The binder covers a largely helical face of a DUF2383 domain-containing protein from unclassified Candidatus Omnitrophota. This surface has an aromatic and aliphatic patch, a charged region beside it, and a stretch near the C-terminus. The binder is a 69-residue minibinder that presents two helices. All structures and binding effects described here come from computation rather than measurement.

Target sequence: MNKEFNDNELNLIRRYLVWCYKTTKEDLDRIDRYFTQFTVDSHLLESLKKEKVFKSDMKYKDAVKQFEQYMHEKIDKARQKKFVDNKEELNTEYVYLQNRMVAIENTISKLLGEEMLKEIVRLYEEEMTVRILQAREH

Starting binder: MSIFSAEFLEGVIEVIDRRIDKLKKILKDNKGLSSFERRRITNAVRYLYDIRAVVKELLKEAKKEEEEE

Backbone model:
Amino acid sequence: MNKEFNDNELNLIRRYLVWCYKTTKEDLDRIDRYFTQFTVDSHLLESLKKEKVFKSDMKYKDAVKQFEQYMHEKIDKARQKKFVDNKEELNTEYVYLQNRMVAIENTISKLLGEEMLKEIVRLYEEEMTVRILQAREH
Amino acid sequence: MSIFSAEFLEGVIEVIDRRIDKLKKILKDNKGLSSFERRRITNAVRYLYDIRAVVKELLKEAKKEEEEE
């Protein structure tokens, strides 16, 4: 009678808070990708420029330069425009989600314990890694 | 159109695939990566797959044009 929550209630609370953590974190990760995608773009271009078969053949040197311009005009500009057009909304949503994440983590720690929070975070990161390792391999 | 030859685009895809494989190997082989490092690598793989899809569509168009000529 004096317990705040029985085992069934704690299990329901845990499932709900895990769901809150995962959905909030996925949205934060989505927005964070908009902030970081230009760094990823430059790595591919550097790899193409360093590729030996492309460096030693003059027709491929021109093709790599044309591909660089194509990426800039068709891919990076489209992504930049989407980010710029939504910048204030994205910033507002990001701050909201960061505050929501702090509240969710604090609630998990207080109700379920710090070790449970660490486990939830670990399992999320493992799930994301598995998704990436399995993506487009077939 | 003829922006890029099929041969060149196949080469670009090969470079993309080697880079994806290298990043995935880092994720698989390095259990001690921080969350920040892991996220940077997974984001890089996602971006590379997005670019790969664009290049594959260009390749499909280039092969179609070369067959019709």

Each candidate mutates the binder and is compared with the baseline, the best design so far.

## Candidate 1: positions 45 and 47

The mutations p.Val45Ile and p.Tyr47Asp both fall in helix 2. Val45 rests on target Ile132, while Tyr47 contacts target Val40, Asp41 and Arg79, hydrogen bonding to Asp41.

The pair is predicted to be helpful and becomes the baseline. Ile45 keeps the Ile132 contact, and Asp47 meets target Phe38 and forms salt bridges with Arg33 and Arg79. A carboxylate plausibly suits these arginines, although the two mutations are not tested separately.

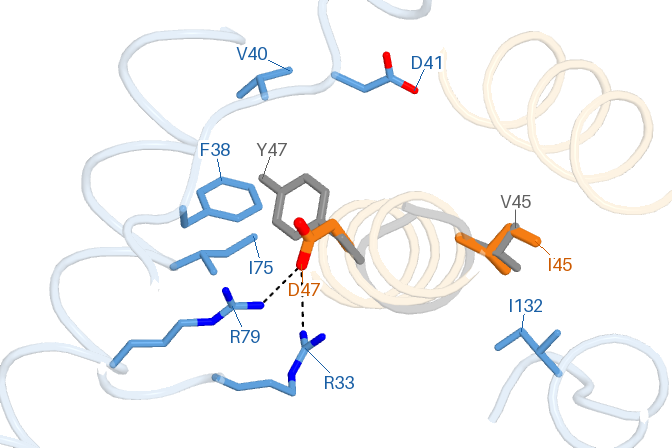
Mutations p.Tyr47Asp and p.Val45Ile near target Arg33, Arg79 and Ile132, with old side chains gray, new ones orange and target residues blue. Dashes in these pictures mark polar contacts in a single prediction; the discussion ignores those that don't recur across predictions.

## Candidate 2: positions 49 and 58

Next come p.Tyr49Gly and p.Leu58Met in helix 2. Tyr49 lies against target Ala135 and hydrogen bonds to its backbone; Leu58 touches target Tyr70.

This combination is predicted to be harmful. Met58 still reaches Tyr70, but Gly49 has no lasting contact. Losing the ring may be the cost, and glycine also tends to destabilize helices.

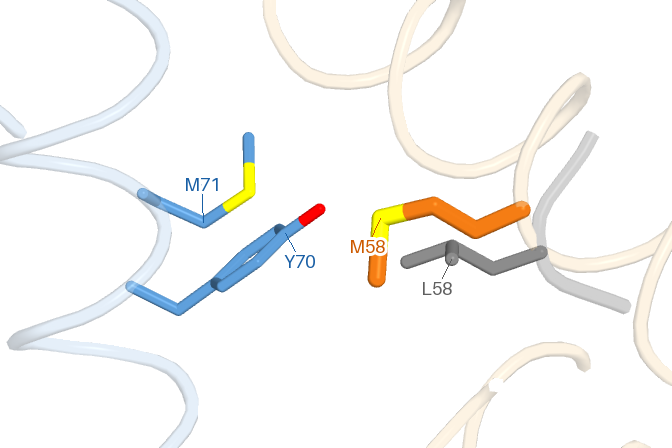
Mutation p.Leu58Met beside target Tyr70 and Met71.

## Candidate 3: positions 48 and 58

Here p.Leu48Val and p.Leu58Tyr replace helix 2 leucines that contact target Leu44 and Tyr70, respectively.

The changes are predicted to be very harmful, and the binder cannot be placed reliably. Valine's shorter reach or tyrosine's bulk could be responsible, but there are no dependable contacts to check.

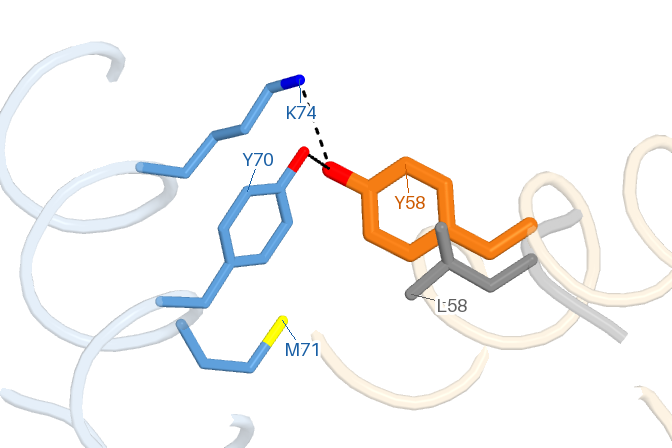
Mutation p.Leu58Tyr with target Tyr70, Met71 and Lys74.

## Candidate 4: positions 51 and 56

This candidate carries p.Ile51Thr and p.Lys56Ser in helix 2. Ile51 sits against target Phe38, Phe67 and Met71, whereas Lys56 has no persistent partner.

The pair is predicted to be harmless, with no gain, so the baseline stays. Thr51 retains only Met71, and Ser56 remains free. Binder Leu48 picks up target Asp41, but the contacts do not clearly explain why the lost hydrophobic packing is tolerated.

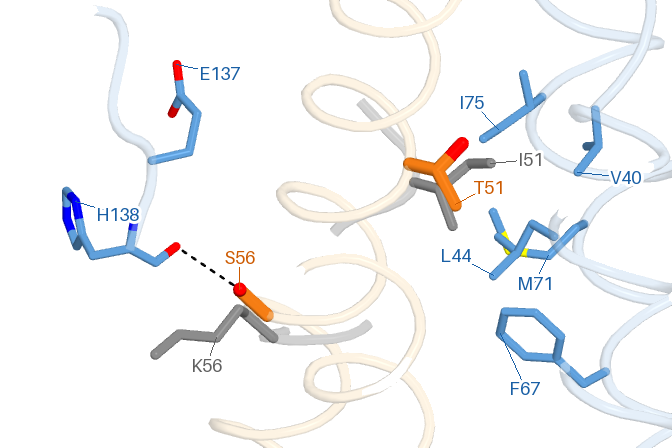
Mutations p.Ile51Thr and p.Lys56Ser, with target residues including Phe67, Met71 and Ile75.

## Candidate 5: positions 8 and 27

In helix 1, p.Phe8Lys and p.Leu27Glu introduce charges. Phe8 nestles among target Tyr60, Ala63, Val64 and Phe67, and Leu27 touches target Thr129.

The effect is predicted to be severely harmful. No trustworthy binding arrangement emerges. Putting a charge in a hydrophobic pocket means stripping away its water, a likely problem for Lys8, though Glu27 may contribute.

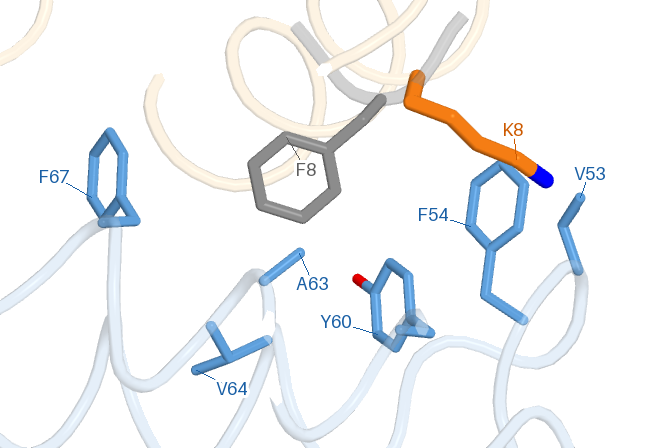
Mutation p.Phe8Lys, laid onto the earlier design's pose, among target Tyr60, Ala63, Val64 and Phe67.

## Candidate 6: positions 15, 42 and 69

The mutations are p.Val15Leu, p.Thr42Ile and p.Glu69Gln. Val15 in helix 1 contacts target Leu44, Ser47 and Leu48, and Thr42 in helix 2 contacts target Ile132. Terminal Glu69 has no steady partner.

Together they are predicted to be helpful, and all carry forward. Leu15 lies on Ser47 and Leu48, Ile42 spans target Met128 and Ile132, and Gln69 stays free. Binder Arg19 gains a hydrogen bond to target His43, while binder Arg18 loses its salt bridge to target Glu51. Better hydrophobic coverage is a reasonable explanation.

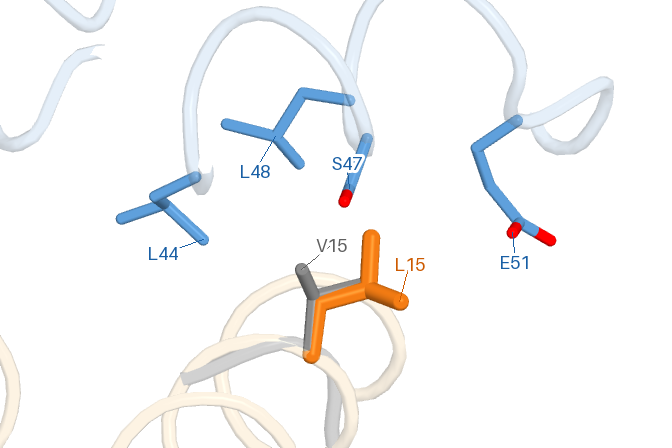
Mutation p.Val15Leu near target Leu44, Ser47, Leu48 and Glu51.

## Candidate 7: positions 5 and 47

Now p.Ser5Glu accompanies p.Asp47Leu. Ser5, in the N-terminal loop, makes no regular contact; Asp47 bridges target Arg33 and Arg79 and touches Phe38.

The candidate is predicted to be strongly harmful. Glu5 gains a salt bridge to target Lys59, but Leu47 keeps only Phe38, and binder Arg19 loses target Asp41 and His43. Removing the arginines' acidic partner probably outweighs the new ion pair.

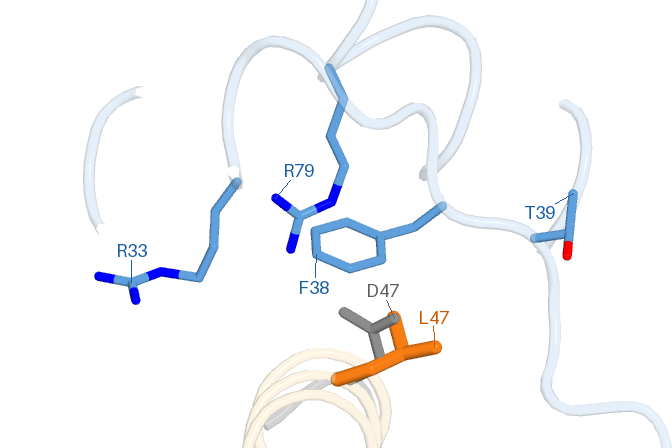
Mutation p.Asp47Leu with target Arg33, Phe38 and Arg79.

## Candidate 8: positions 4 and 45

Consider p.Phe4His with p.Ile45Met. Loop residue Phe4 leans on target Gln66, Phe67 and Tyr70, and Ile45 on target Ile132.

These substitutions are predicted to be highly harmful, leaving the binder's position uncertain. Histidine is more polar than phenylalanine and methionine more flexible than isoleucine, so either might loosen a hydrophobic contact.

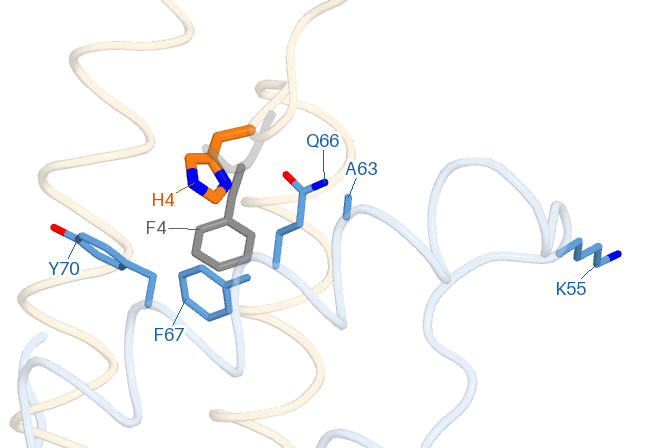
Mutation p.Phe4His near target Gln66, Phe67 and Tyr70.

## Candidate 9: positions 8, 15 and 42

This set comprises p.Phe8Leu, p.Leu15Thr and p.Ile42Trp. On the target, Phe8 contacts Tyr60, Ala63 and Phe67; Leu15 contacts Ser47 and Leu48; and Ile42 contacts Met128 and Ile132.

The set is predicted to be very harmful, and modelling yields no convincing complex. Smaller residues at 8 and 15 may leave gaps, while Trp42 may crowd its site.

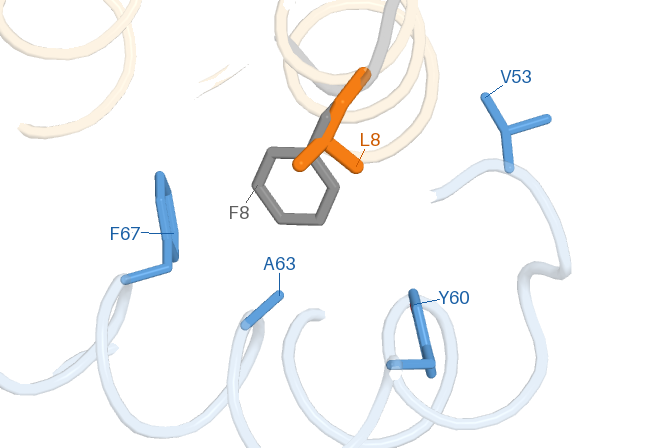
Mutation p.Phe8Leu, laid onto the earlier design's pose, near target Tyr60, Ala63 and Phe67.

## Candidate 10: positions 12 and 44

Here p.Val12Ala in helix 1 joins p.Ala44Thr in helix 2. Val12 contacts target Leu48 and Phe67, and Ala44 just grazes target Asp41.

Predicted to be helpful, the pair enters the baseline. Ala12 only brushes the hydrophobic patch, but binder Phe8 now reaches target Leu48, and Thr44 settles against Asp41. The smaller residue may let Phe8 seat better, or the gain may come from Thr44.

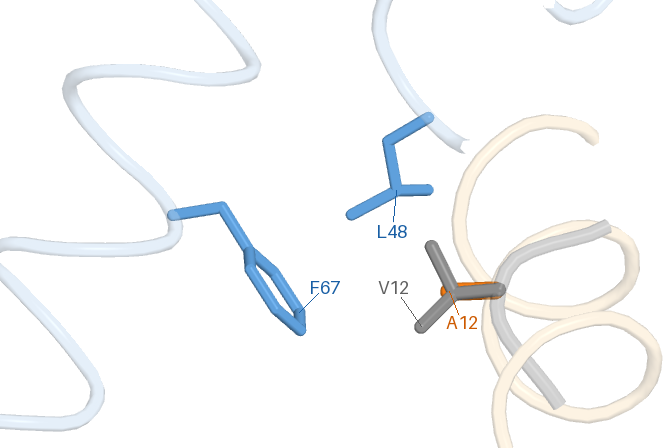
Mutation p.Val12Ala beside target Leu48 and Phe67.

## Candidate 11: positions 15, 47 and 54

The mutations are p.Leu15Trp, p.Asp47Phe and p.Val54Glu. Leu15 touches target Ser47, Leu48 and Glu51, and Asp47 pairs with target Arg33 and Arg79. Val54 in helix 2 contacts target Tyr70, Met71, Lys74 and Ile75.

Their joint effect is predicted to be severely harmful. Trp15 meets target Leu44 and Leu48, while binder Phe8 and Ile16 lose contacts, suggesting crowding. Phe47 touches target Gln37, Phe38, Ile75 and Arg79 but cannot form salt bridges, and Glu54 loses Tyr70 and Ile75. Added bulk apparently does not replace matched chemistry.

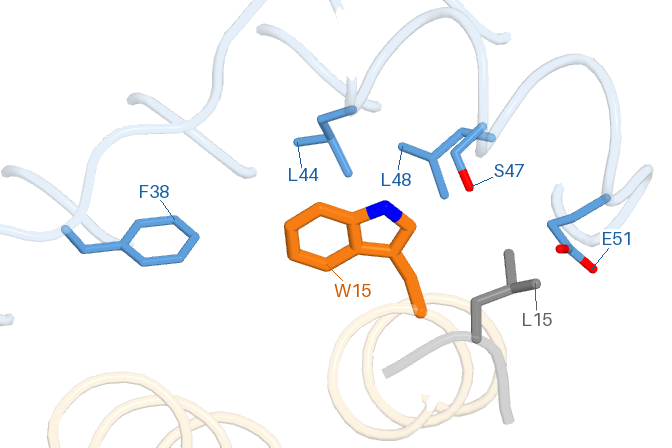
Mutation p.Leu15Trp near target Leu44, Ser47, Leu48 and Glu51.

## Candidate 12: positions 15 and 50

Next, p.Leu15Ser is combined with p.Asp50Lys. Leu15 covers target Ser47, Leu48 and Glu51, while Asp50 in helix 2 forms salt bridges with target Arg33 and Arg79.

The pair is predicted to be very harmful, with no reliable docking arrangement. Serine offers little hydrophobic surface, and lysine would bring positive charge toward the arginines; either could account for this.

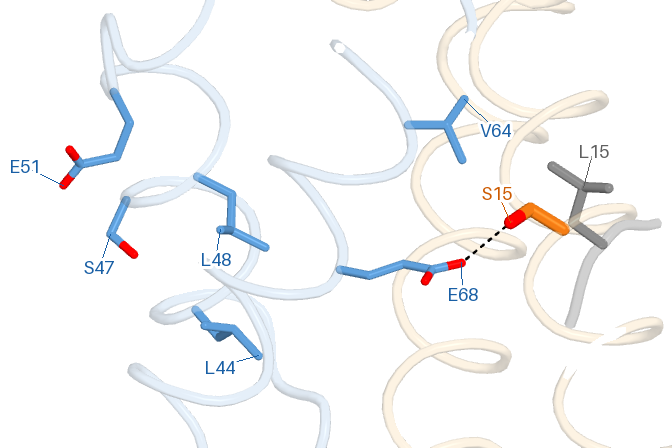
Mutation p.Leu15Ser with target Leu44, Ser47, Leu48 and Glu51.

## Candidate 13: positions 3, 47 and 50

This candidate has p.Ile3Leu, p.Asp47Ile and p.Asp50Thr. Loop residue Ile3 skims target Gln66 and Tyr70, and both aspartates pair with target Arg33 and Arg79.

The combination is predicted to be harmful. Leu3 rests on Tyr70, Ile47 on target Phe38 and Thr50 on target Ile75, but the aspartate salt bridges are gone. That loss is the likely cause, although the contacts do not explain why the penalty is milder than in candidate 7.

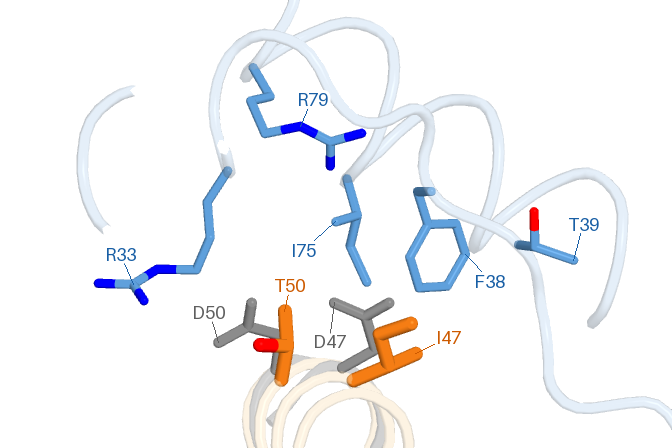
Mutations p.Asp47Ile and p.Asp50Thr near target Arg33, Phe38, Ile75 and Arg79.

## Candidate 14: positions 16 and 52

With p.Ile16Trp and p.Arg52Tyr, each helix receives an aromatic residue. Ile16 contacts target Leu44, and Arg52 contacts target Glu137.

The exchange is predicted to be strongly harmful. The binder shifts: Trp16 meets target Val64, Phe67 and Glu68, hydrogen bonding to the last, and Tyr52 scarcely reaches target His138. Binder Phe4 loses target Gln66 and Tyr70. Tryptophan may be too large for the original arrangement.

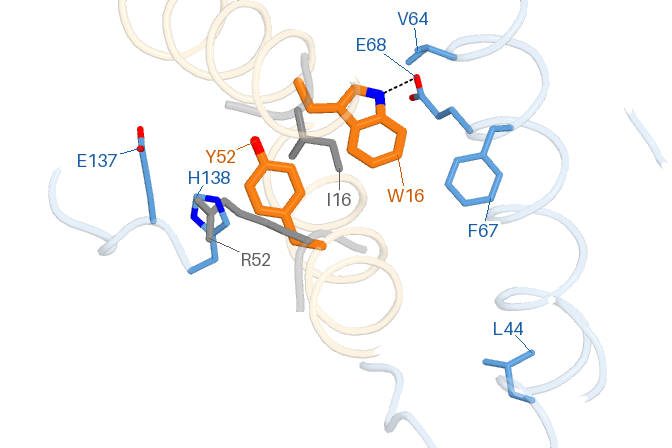
Mutations p.Ile16Trp and p.Arg52Tyr with target Leu44, Phe67, Glu68, Glu137 and His138.

## Candidate 15: positions 8 and 48

Here the mutations are p.Phe8Trp and p.Leu48Asp. Phe8 is surrounded by target Leu48, Phe54, Tyr60, Ala63, Val64 and Phe67. The binder's own Leu48 lightly touches target Asp41 and Leu44.

This pairing is predicted to be highly harmful. Trp8 retains only Phe54 and Phe67, and Asp48 makes faint contact with Leu44. The larger ring may fit poorly, and Asp48 may be repelled by Asp41 or disturb the binder's own packing.

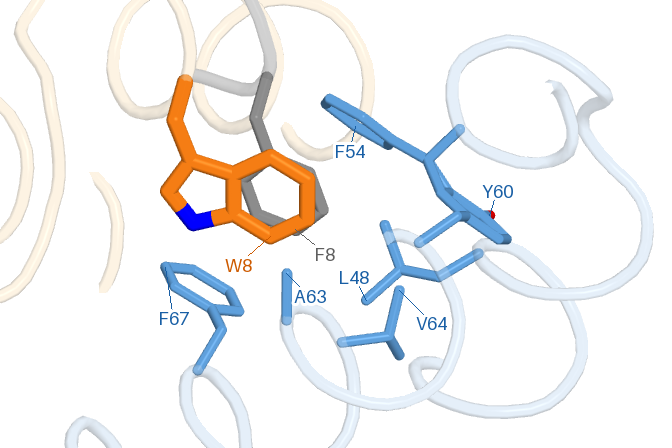
Mutation p.Phe8Trp among target Leu48, Phe54, Tyr60, Ala63, Val64 and Phe67.

## Candidate 16: positions 19 and 24

In helix 1, p.Arg19Gln and p.Lys24Leu remove positive charges. Arg19 forms a salt bridge with target Asp41 and a hydrogen bond with His43. Lys24 lies along target Leu133 and hydrogen bonds to the Ala135 backbone.

The result is predicted to be very harmful, and the complex is no longer modelled with confidence. Glutamine cannot make the salt bridge, nor leucine the side-chain hydrogen bond, so lost polar anchoring seems likely.

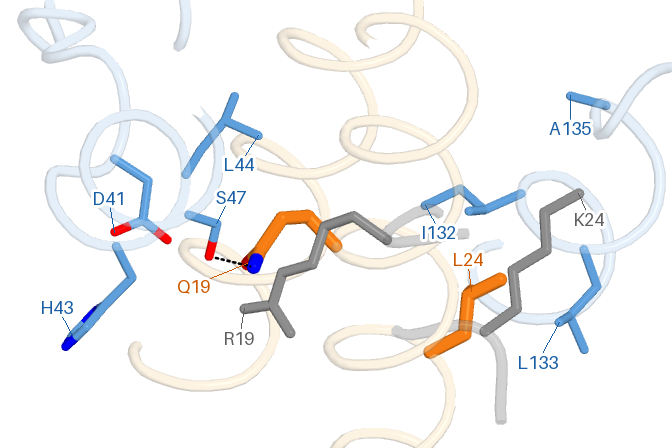
Mutations p.Lys24Leu and p.Arg19Gln near target Asp41, His43, Leu133 and Ala135.

## Candidate 17: positions 43 and 46

The mutations p.Asn43Trp and p.Arg46Glu lie in helix 2. Asn43 has no stable contact in the baseline, and Arg46 sits against target Arg33, a like charge.

The pair is predicted to be helpful and is kept. Trp43 lies on target Asp32 and Arg33, Glu46 forms a salt bridge with Arg33, and binder Arg39 gains bridges to target Asp29 and Asp32. Turning repulsion into attraction is a plausible source of the gain.

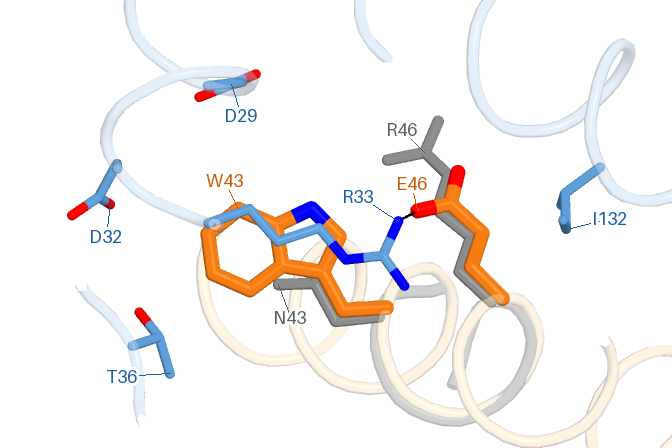
Mutations p.Arg46Glu and p.Asn43Trp near target Asp29, Asp32 and Arg33.

## Candidate 18: positions 43 and 49

Here p.Trp43Asn restores asparagine, alongside p.Tyr49Trp. Trp43 contacts target Asp32 and Arg33; Tyr49 contacts target Ala135, Arg136 and Glu137, with a hydrogen bond to the Ala135 backbone.

The changes are predicted to be harmless but bring no advantage, and the baseline stands. Asn43 only grazes target Arg33 and Thr36, while Trp49 covers target Ile132 and Ala135 without the hydrogen bond. This suggests that Glu46 matters more than Trp43, unless Trp49 compensates.

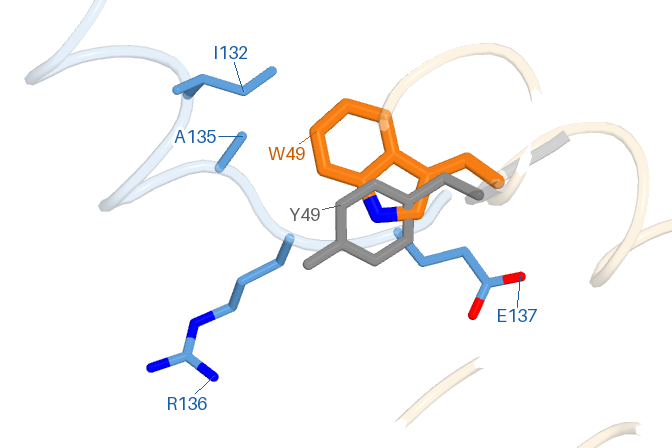
Mutation p.Tyr49Trp with target Ile132, Ala135, Arg136 and Glu137.

## The resulting design

Candidate 17 is the best overall, with a confidently modelled interface and far better predicted binding than the start. It accumulates the mutations of candidates 1, 6, 10 and 17.

Final binder: MSIFSAEFLEGAIELIDRRIDKLKKILKDNKGLSSFERRRIIWTIEDLYDIRAVVKELLKEAKKEEEEQ

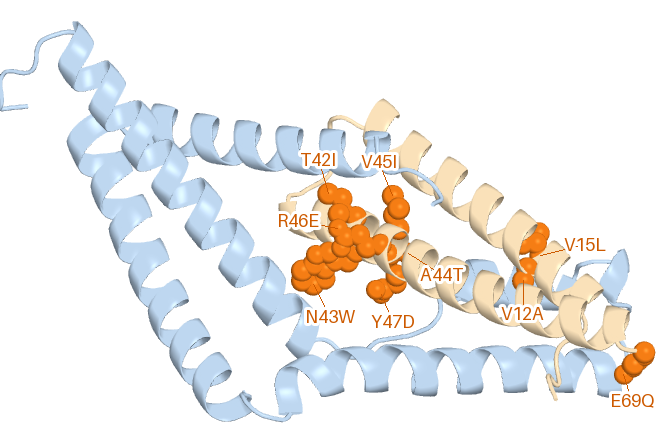
The final complex, with the target pale blue, the binder pale orange and side chains that differ from the start as orange spheres.

Because mutations come in groups, preferences at single positions remain inferences. Over the hydrophobic patch around target Leu48, Phe67 and Tyr70, the predictions favor binder phenylalanines at 4 and 8, a small residue at 12, and aliphatic side chains at 15, 16, 48, 54 and 58. They also favor isoleucines at 42 and 45 against target Ile132, and an aromatic residue at 49 beside target Ala135.

In the charged region, they favor binder acids at 46, 47 and 50, facing target Arg33 and Arg79. They also support keeping binder Arg19 for target Asp41 and His43, and binder Lys24 for the target Ala135 backbone. Binder positions 43, 51 and 56 appear more forgiving.

The predictions argue against charges in the hydrophobic patch, tryptophan at binder positions 8, 15 or 16, small polar residues at 15, and nonpolar or positive replacements for the acids that face the target's arginines.